Researcher: The target is a universal stress protein from Actinomycetes, possibly one domain of it: MTVAVAHHASGASAYVMEAAVDEAARRDTTLVVINVVTTKDLDTEEALRSGIGGLVEQAAAARGVDGVGWEVVIATSEDATIDDTATAILDAAEAAGAQMLVIGARRRSRVGKAFLGSVTQELLLDSSVPVLVVKDPVSA
The starting antibody, VH and VL, each numbered sequentially: VH: QVQLQESGPGLVAPSQSLSITCTVSGFVLTEYSFNWVRQPPGKGLEWLGMIKKDGNTKYNSALKSRLSISKDNSKSQVFLKMNSLHTDDTARYYCARDFKHGNGYWGQGTTVTVSS VL: DIVLTQSPASLSASVGETVTITCRASGNIGGLLAWYQQKQGKSPQLLVYYALLMADGVPSRFSGSGSGTQYSLKINSLQPDDFGSYYCQHIMSGKTFGGGTKLEIK

Computed backbone of the complex, before any changes:
């Protein structure tokens, strides 16, 4: 069993990866980072793995977490449609044996209410596992 | 200290060829990839192409037939050649060292004017 | 190739304000996006790579965000030195740049 994060699916921020690292560490399991692109090739795959590695290392350092294993799953979404993107994420999470899916939400109001994009809404409606929605802290 | 410096002809007639040299220092040229980017006066940035550390090249598809990028490892130099110049090729030309697939370290650029 | 559409093309703001510049991609680019700042008469400088990671020496008032096809650069508490042009770039495939955003003092 794993913890999945769809870091660049909706509402990406540093806090999403930090929460995902925390959850994987707390559960003593592998973090599976799901990233969706329109086109997949070797150069794109190398760039994504390098960038995701940087983000995971930054998040682990920020949270004081050592030794979280992580893997990258790169999925494709043909026309960047909401349905294709959400389906690709859910399929990858299921294939990875995820017990939880971590996603982001963007803030849209000064009282801290979050914006739920269409991909986020579909993930919430269609996920077969618990979904953790992470939003940025309220500014002091 | 990472440095890149472009040198080029300044003024060139239409239909002629452009050659620009990027001289680098403060690092080992063979360990990095390099990009060429141009900026017409008052306009935005346009990627022209790159040479990877292994010597393989990639080019902007719209300009590919006119471009050639090469390097001389012993001189710490990267070269851009563009054939069949038009007045629209008037721009400031930059070389940049790759960083995480972007343009991390830029030269000051050299202006090339294509005019009769 | 991926087409990047930046908005706004220009904006005016006062020192101390917070501004957000956006870059929309024609397809999912998975965070493979960079941001650059270009001050008048100077070379561009890398601000953000992989959509979220800050280049060395970039002030903490700058931040990148975004996902899928929609990306943003946010500048909190504008300083006089922040006025200039900003460009996004898809860092794979055709390595295309957005059309730029000119940030002017009000």
């Amino acid at each position: 069993m794993t913890v999945a994060v769809a870091h660049h699916a909706s509402g990406a921020s540093a806090y999403v990866m930090e929460a995902a690292v925390d959850e994987a560490a707390r559960r003593d399991t592998t973090l599976v980072v799901i990233n969706v692109v329109t086109t997949k090739d070797l150069d794109t795959e190398e760039a994504l793995r390098s960038g995701i590695g940087g983000l995971v290392e930054q998040a682990a350092a920020a949270r004081g977490v050592d030794g979280v294993g992580w893997e990258v799953v790169i999925a494709t979404s043909e026309d960047a449609t909401i349905d294709d993107t959400a389906t690709a994420i859910l399929d990858a999470a299921e294939a990875a044996g995820a017990q939880m899916l971590v996603i982001g939400a963007r803030r849209r109001s000064r009282v801290g209410k979050a914006f739920l994009g269409s991909v986020t809404q579909e993930l919430l409606l269609d996920s077969s596992v618990p979904v953790l929605v992470v939003k940025d802290p309220v500014s002091a | 200290q990472v440095q890149l410096q472009e040198s080029g002809p300044g003024l060139v007639a239409p239909s002629q060829s452009l050659s620009i040299t990027c001289t680098v220092s403060g690092f080992v040229l063979t360990e990095y990839s390099f990009n060429w980017v141009r900026q017409p006066p008052g306009k935005g940035l346009e990627w022209l192409g790159m040479i990877k550390k292994d010597g393989n090249t990639k080019y902007n598809s719209a300009l590919k037939s006119r471009l050639s990028i090469s390097k001389d490892n012993s001189k710490s130099q990267v070269f851009l050649k563009m054939n069949s110049l038009h007045t629209d090729d008037t721009a400031r030309y930059y070389c940049a060292r790759d960083f995480k697939h972007g343009n991390g370290y830029w030269g000051q650029g050299t202006t090339v004017t294509v005019s009769s | 190739d991926i087409v990047l559409t930046q908005s706004p093309a220009s904006l005016s703001a006062s020192v101390g304000e917070t501004v957000t510049i956006t870059c929309r991609a024609s397809g999912n680019i998975g965070g493979l996006l960079a941001w650059y700042q270009q001050k008048q008469g100077k070379s561009p400088q890398l601000l953000v790579y992989y959509a979220l990671l800050m280049a060395d020496g970039v002030p903490s008032r700058f931040s990148g965000s975004g996902s899928g096809t929609q990306y943003s650069l946010k500048i909190n508490s504008l300083q006089p030195d922040d006025f200039g042009s900003y460009y996004c770039q898809h860092i794979m495939s055709g390595k295309t740049f957005g059309g730029g955003t000119k940030l002017e003092i009000k």
Everything said here about structure and binding is computed, not measured, and only experiments could confirm it. First mutant: VL L32->H + Y50->W. L32, in CDR-L1, packs against target A47 and L48; Y50, in CDR-L2, covers A47 and G51. Is this a gain-of-affinity mutant?

Modeller: No, predicted affinity falls sharply, and the working design stays as it is. The model finds no reliable placement for either new side chain. Polar histidine may suit the A47/L48 surface less well than leucine, but the pair can't be separated.

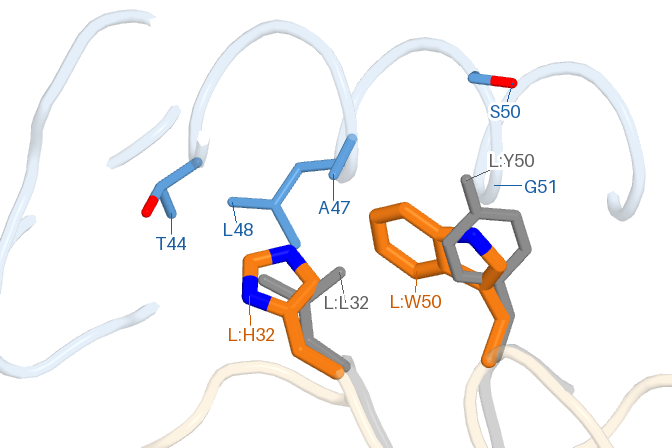
Close-up of VL Y50->W and L32->H laid onto the earlier design's pose, with the old side chains gray, the new ones orange, and target residues T44, A47, L48, S50 and G51 blue. In every panel, a dashed line is a polar contact in that particular model; the discussion ignores those that don't recur across predictions.

Researcher: Next, four CDR-L1 substitutions in VL: N28->Y + G30->T + G31->S + L32->I. N28 packs on target V36, V37, T38 and A80, and its backbone hydrogen-bonds with T38. G30's backbone bonds to N35, G31 only grazes H8, and L32 is on A47 and L48. In which direction does the mutant push binding?

Modeller: Downward, and by a lot, according to the predictions. The working design is unchanged. No trustworthy contacts emerge for the new loop. Three of the four residues gain bulk, which may disturb a closely fitted stretch, though no single substitution can be blamed.

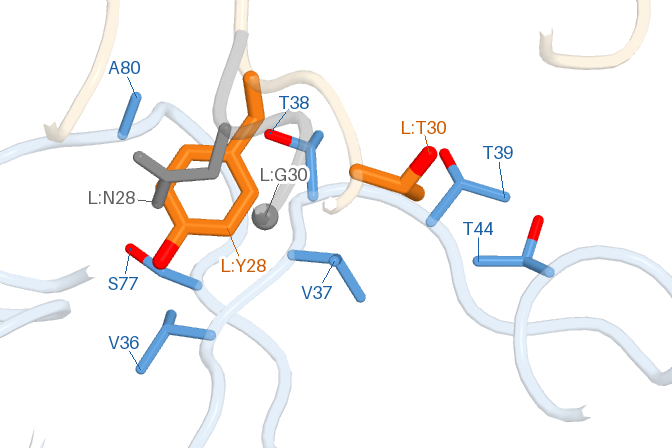
Close-up of VL N28->Y and G30->T laid onto the earlier design's pose, with target residues V36, V37, T38, T39, T44, S77 and A80.

Researcher: Now VL G27->S + G30->S + Y50->F + L52->G. G27 lightly brushes target T38 and A80, G30 offers its backbone to N35, Y50 rests on A47 and G51, and L52, in CDR-L2, packs on H7, S13 and L55. Is this one I'd regret ordering, binding-wise?

Modeller: Probably; modelled binding gets much worse, so the working design stands. The new interface can't be placed with confidence. L52->G removes a whole nonpolar side chain, a plausible loss, but it is only one of four changes.

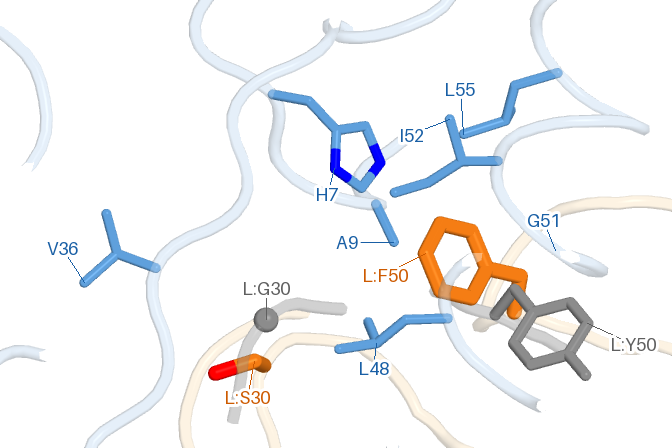
Close-up of VL Y50->F and G30->S, with target residues H7, A9, V36, L48, G51, I52 and L55.

Researcher: VL L32->E + Y50->M + L53->F + M92->F, then. L32 touches target A47 and L48, Y50 touches A47 and G51, L53 in CDR-L2 packs on L55, and M92 in CDR-L3 reaches D43, T44 and A47. Would you expect the mutant to help this binder engage the target?

Modeller: No, it is expected to hinder engagement badly, and the working design carries on. None of the four new residues has a dependable position. A charged glutamate facing nonpolar A47 and L48 is a likely problem, with the other three shares unknown.

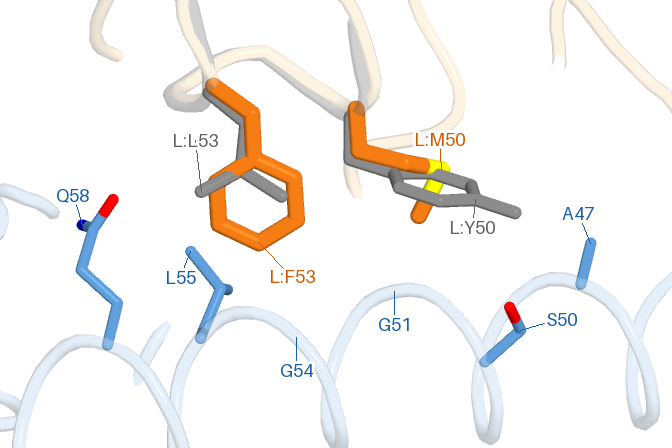
Close-up of VL L53->F and Y50->M laid onto the earlier design's pose, with target residues A47, S50, G51, G54, L55 and Q58.

Researcher: A smaller one: VL G31->Q + L53->I. G31 hardly meets target H8, while L53 packs on L55. True or false: this mutant would boost the binder's affinity for the target?

Modeller: False; predicted affinity drops a long way, and nothing is carried forward. The contacts don't explain it, because the model commits to none. Isoleucine is as nonpolar as leucine, so lost greasiness is not the answer; shape or the new glutamine could matter.

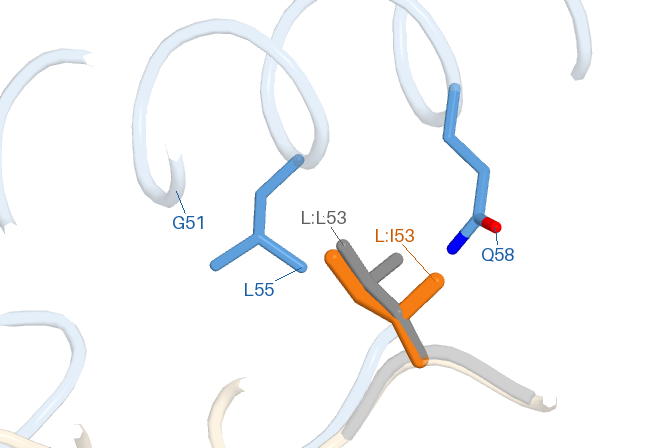
Close-up of VL L53->I laid onto the earlier design's pose, with target residues G51, L55 and Q58.

Researcher: VL G30->S + G31->Q + L32->I + L52->E. The old residues give a backbone bond to target N35, a faint touch on H8, packing on A47 and L48, and packing on H7, S13 and L55, in that order. Can this mutant be regarded as beneficial for engagement?

Modeller: No, it is predicted to be strongly detrimental, and the working design is kept. The model is unsure where the altered residues go. Glutamate brings charge where L52 had nonpolar packing, but three neighbours change with it, so its own effect stays open.

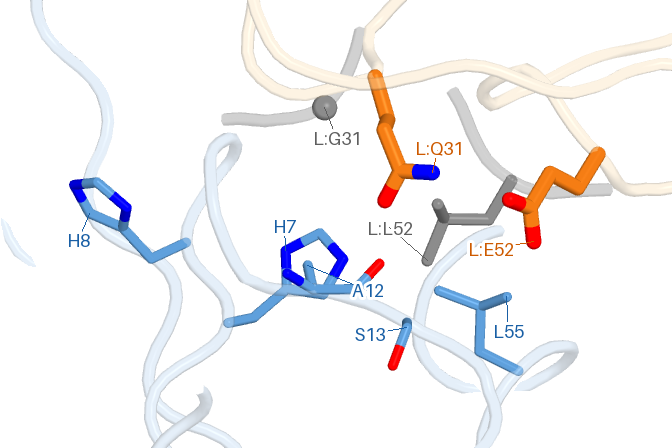
Close-up of VL L52->E and G31->Q, with target residues H7, H8, A12, S13 and L55.

Researcher: VL G27->V + N28->Y + Y50->N + A51->Q. G27 skims target T38 and A80, N28 packs on V36, V37, T38 and A80 with backbone bonds to T38, Y50 covers A47 and G51, and A51, in CDR-L2, has no lasting contact. Is this a gain-of-affinity mutant?

Modeller: No, computed affinity is much reduced, and the working design remains. Again there is no reliable set of new contacts. Y50->N trades an aromatic ring for a small polar group, which may cost packing, although the blame is shared among four changes.

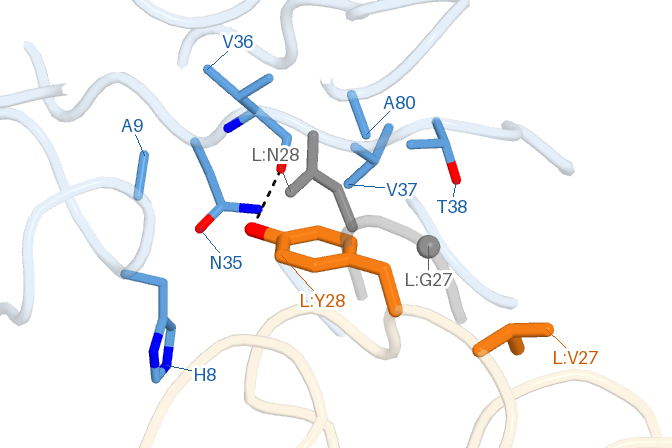
Close-up of VL N28->Y and G27->V, with target residues H8, A9, N35, V36, V37, T38 and A80.

Researcher: Just CDR-L1 this time: VL N28->H + G30->V. N28 holds target V36, V37, T38 and A80, and G30's backbone reaches N35. In which direction does that push binding?

Modeller: Steeply downward in the predictions, so it is not adopted. The modelled contacts are too uncertain to give a cause. Both new side chains are larger than the old ones, and crowding is possible.

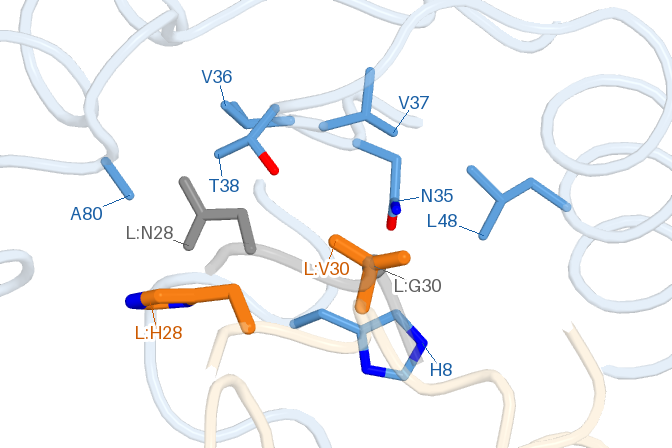
Close-up of VL G30->V and N28->H, with target residues H8, N35, V36, V37, T38, L48 and A80.

Researcher: VL G30->Y + L52->E. G30 gives only a backbone bond to target N35; L52 packs on H7, S13 and L55. Is this one I'd regret ordering, binding-wise?

Modeller: No, binding is predicted to improve, and this mutant becomes the working design. The pose shifts. Y30 now packs on target V37, and its side chain hydrogen-bonds with T38, including T38's backbone. E52 keeps only L55, N28 gives up V37 and its bonds to T38, and VH H101 adds E46. Tyrosine's ring and hydroxyl plausibly repay what N28 loses, but the pair is untested apart.

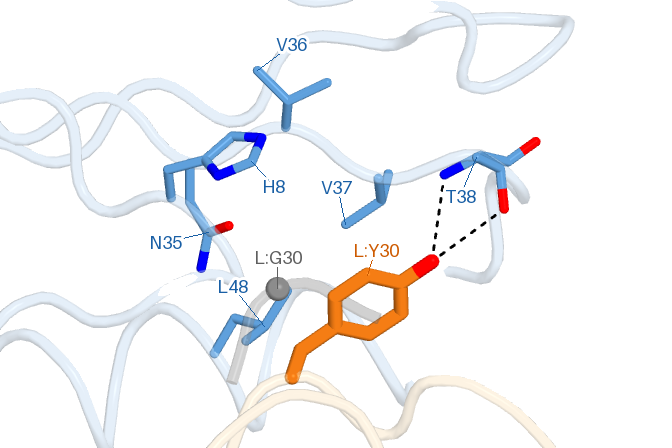
Close-up of VL G30->Y, with target residues H8, N35, V36, V37, T38 and L48.

Researcher: From there, VL Y50->W + E52->L. In the shifted pose Y50 hydrogen-bonds to target H7 and packs on L48, G51, I52 and L55, while E52 lies on L55. Would you expect this mutant to help the binder engage the target?

Modeller: No, it is expected to hinder engagement severely, and the working design keeps Y50 and E52. No firm new contacts are predicted. Tryptophan is bulkier than tyrosine and lacks its hydroxyl, so both fit and the H7 bond may suffer; the E52 reversal is a second suspect.

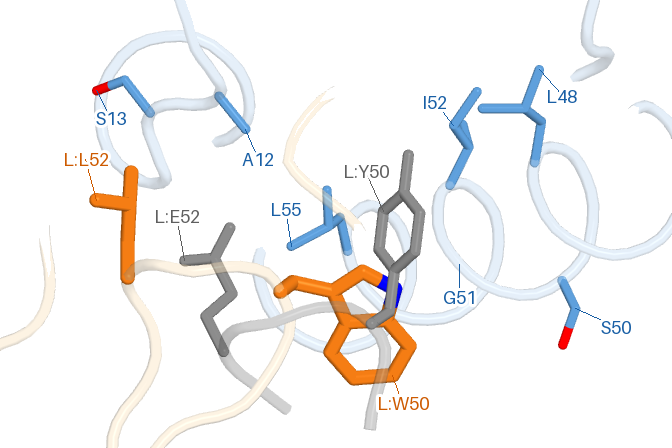
Close-up of VL Y50->W and E52->L, with target residues A12, S13, L48, S50, G51, I52 and L55.

Researcher: Both chains now: VH H101->F + G104->D with VL G31->E + M92->V. VH H101, in CDR-H3, packs on target E46 and A47. VH G104 and VL G31 have no steady contact, and VL M92 only grazes T44. True or false: this would boost the binder's affinity for the target?

Modeller: True, predicted affinity goes up, and all four substitutions are carried forward. VH F101 keeps E46 and A47 and adds S50; VL E31 now packs on H8. VH D104 stays without steady contact and VL V92 still just grazes T44. VL Y50 loses L48 and VL L53 loses Q58. Phenylalanine's larger nonpolar ring may help at A47, though the gain belongs to the group.

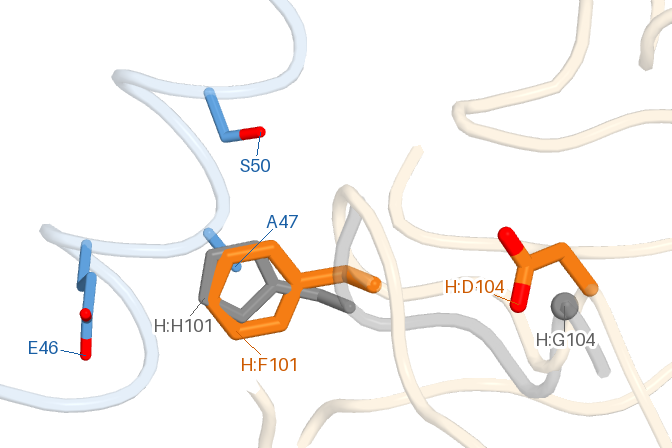
Close-up of VH H101->F and G104->D, with target residues E46, A47 and S50.

Researcher: VH F101->I with VL Y50->S + E52->R + L53->F. VH F101 packs on target E46, A47 and S50. In VL, Y50 bonds to H7 and packs on G51, I52 and L55, E52 meets L55, and L53 packs on G54 and L55. Can this mutant be regarded as beneficial for engagement?

Modeller: No, it is predicted to be highly detrimental, and the working design is retained. The new contacts can't be trusted. Two aromatic residues disappear, F101 and Y50, and serine is too small to replace tyrosine's packing; which loss weighs most is unresolved.

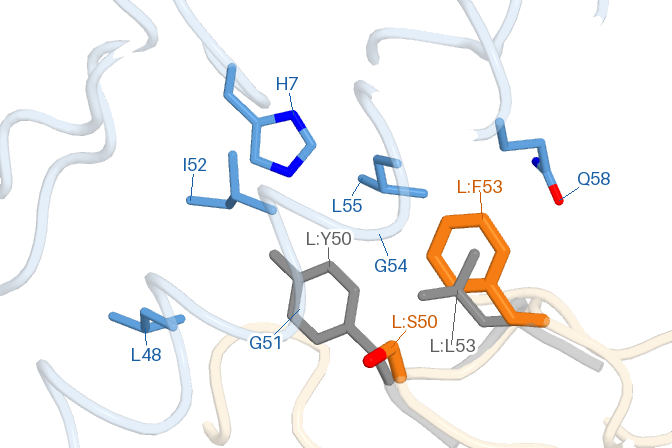
Close-up of VL Y50->S and L53->F laid onto the earlier design's pose, with target residues H7, L48, G51, I52, G54, L55 and Q58.

Researcher: VL L32->V + L53->Q. L32 packs on target A47 and L48, and L53 on G54 and L55. Is this a gain-of-affinity mutant?

Modeller: No, the predictions show a large loss of affinity, and both leucines stay. There is no dependable replacement interface. Valine is smaller than leucine and glutamine is polar, so packing may weaken at both places.

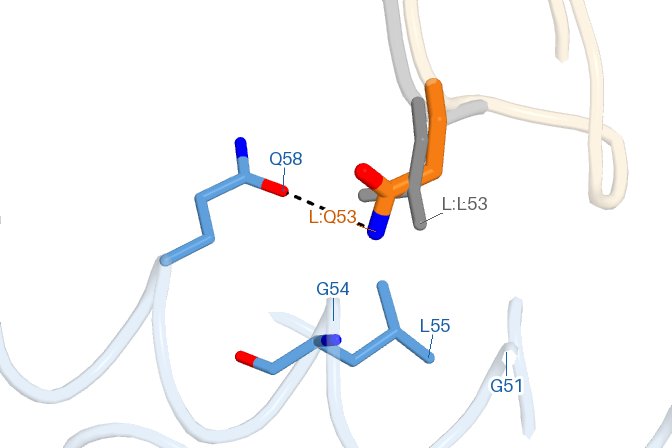
Close-up of VL L53->Q, with target residues G51, G54, L55 and Q58.

Researcher: VH F101->I with VL E31->Q + Y50->A + L53->S. VH F101 covers target E46, A47 and S50; in VL, E31 packs on H8, Y50 bonds to H7 and packs on G51, I52 and L55, and L53 sits on G54 and L55. In which direction does this push binding?

Modeller: Far downward, as modelled, and the working design is unchanged. The binder settles differently: VH I101 moves to G51, G54, L55 and Q58, and VL Q31 hydrogen-bonds to S13. VL A50 hardly meets L55, and S53 hardly meets A14. Trimming Y50 and L53 to small side chains probably strips away packing that the new contacts don't replace.

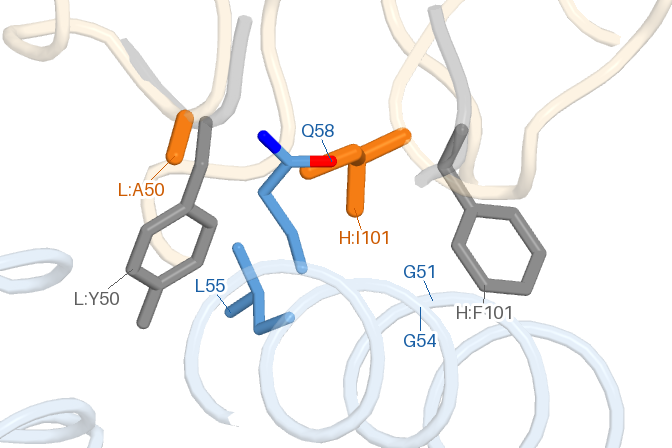
Close-up of VH F101->I and VL Y50->A, with the old binder laid onto the new pose and target residues G51, G54, L55 and Q58.

Researcher: Which design stands at the end?

Modeller: The one carrying VH H101->F and G104->D with VL G30->Y, G31->E, L52->E and M92->V. It is predicted to bind far better than the start: VH: QVQLQESGPGLVAPSQSLSITCTVSGFVLTEYSFNWVRQPPGKGLEWLGMIKKDGNTKYNSALKSRLSISKDNSKSQVFLKMNSLHTDDTARYYCARDFKFGNDYWGQGTTVTVSS VL: DIVLTQSPASLSASVGETVTITCRASGNIYELLAWYQQKQGKSPQLLVYYAELMADGVPSRFSGSGSGTQYSLKINSLQPDDFGSYYCQHIVSGKTFGGGTKLEIK

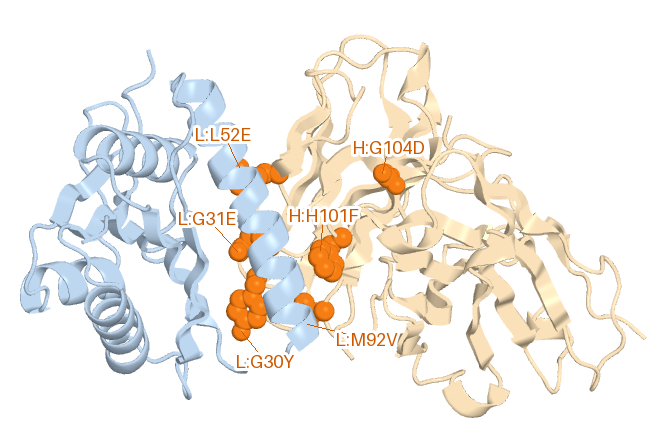
The whole final complex, with the target pale blue, the binder pale orange, and the side chains that differ from the start shown as orange spheres.

Researcher: So what does this target want from a binder?

Modeller: The predictions favor lysines at VH 52 and 58, which form salt bridges with target D43 and are never varied here. At VH 101 they favor an aromatic ring over E46, A47 and S50; both mutants with isoleucine there fare badly, always alongside other changes.

In VL, position 30 favors tyrosine, which combines packing on V37 with hydrogen bonds to T38; serine, threonine and valine all appear in losing mutants. Keep tyrosine at 50 for H7, G51, I52 and L55, since every replacement tried coincides with a large loss. Keep leucine at 32 for A47 and L48, and at 53 for G54 and L55; even similar nonpolar residues accompany losses there. N28 also looks best left alone.

Glutamate at VL 31 and 52 belongs to the final design, but its own value is unproven: E52 also appears in a losing mutant. Avoid trimming or recharging the leucine and tyrosine contacts, and treat each lesson as tentative where substitutions came together.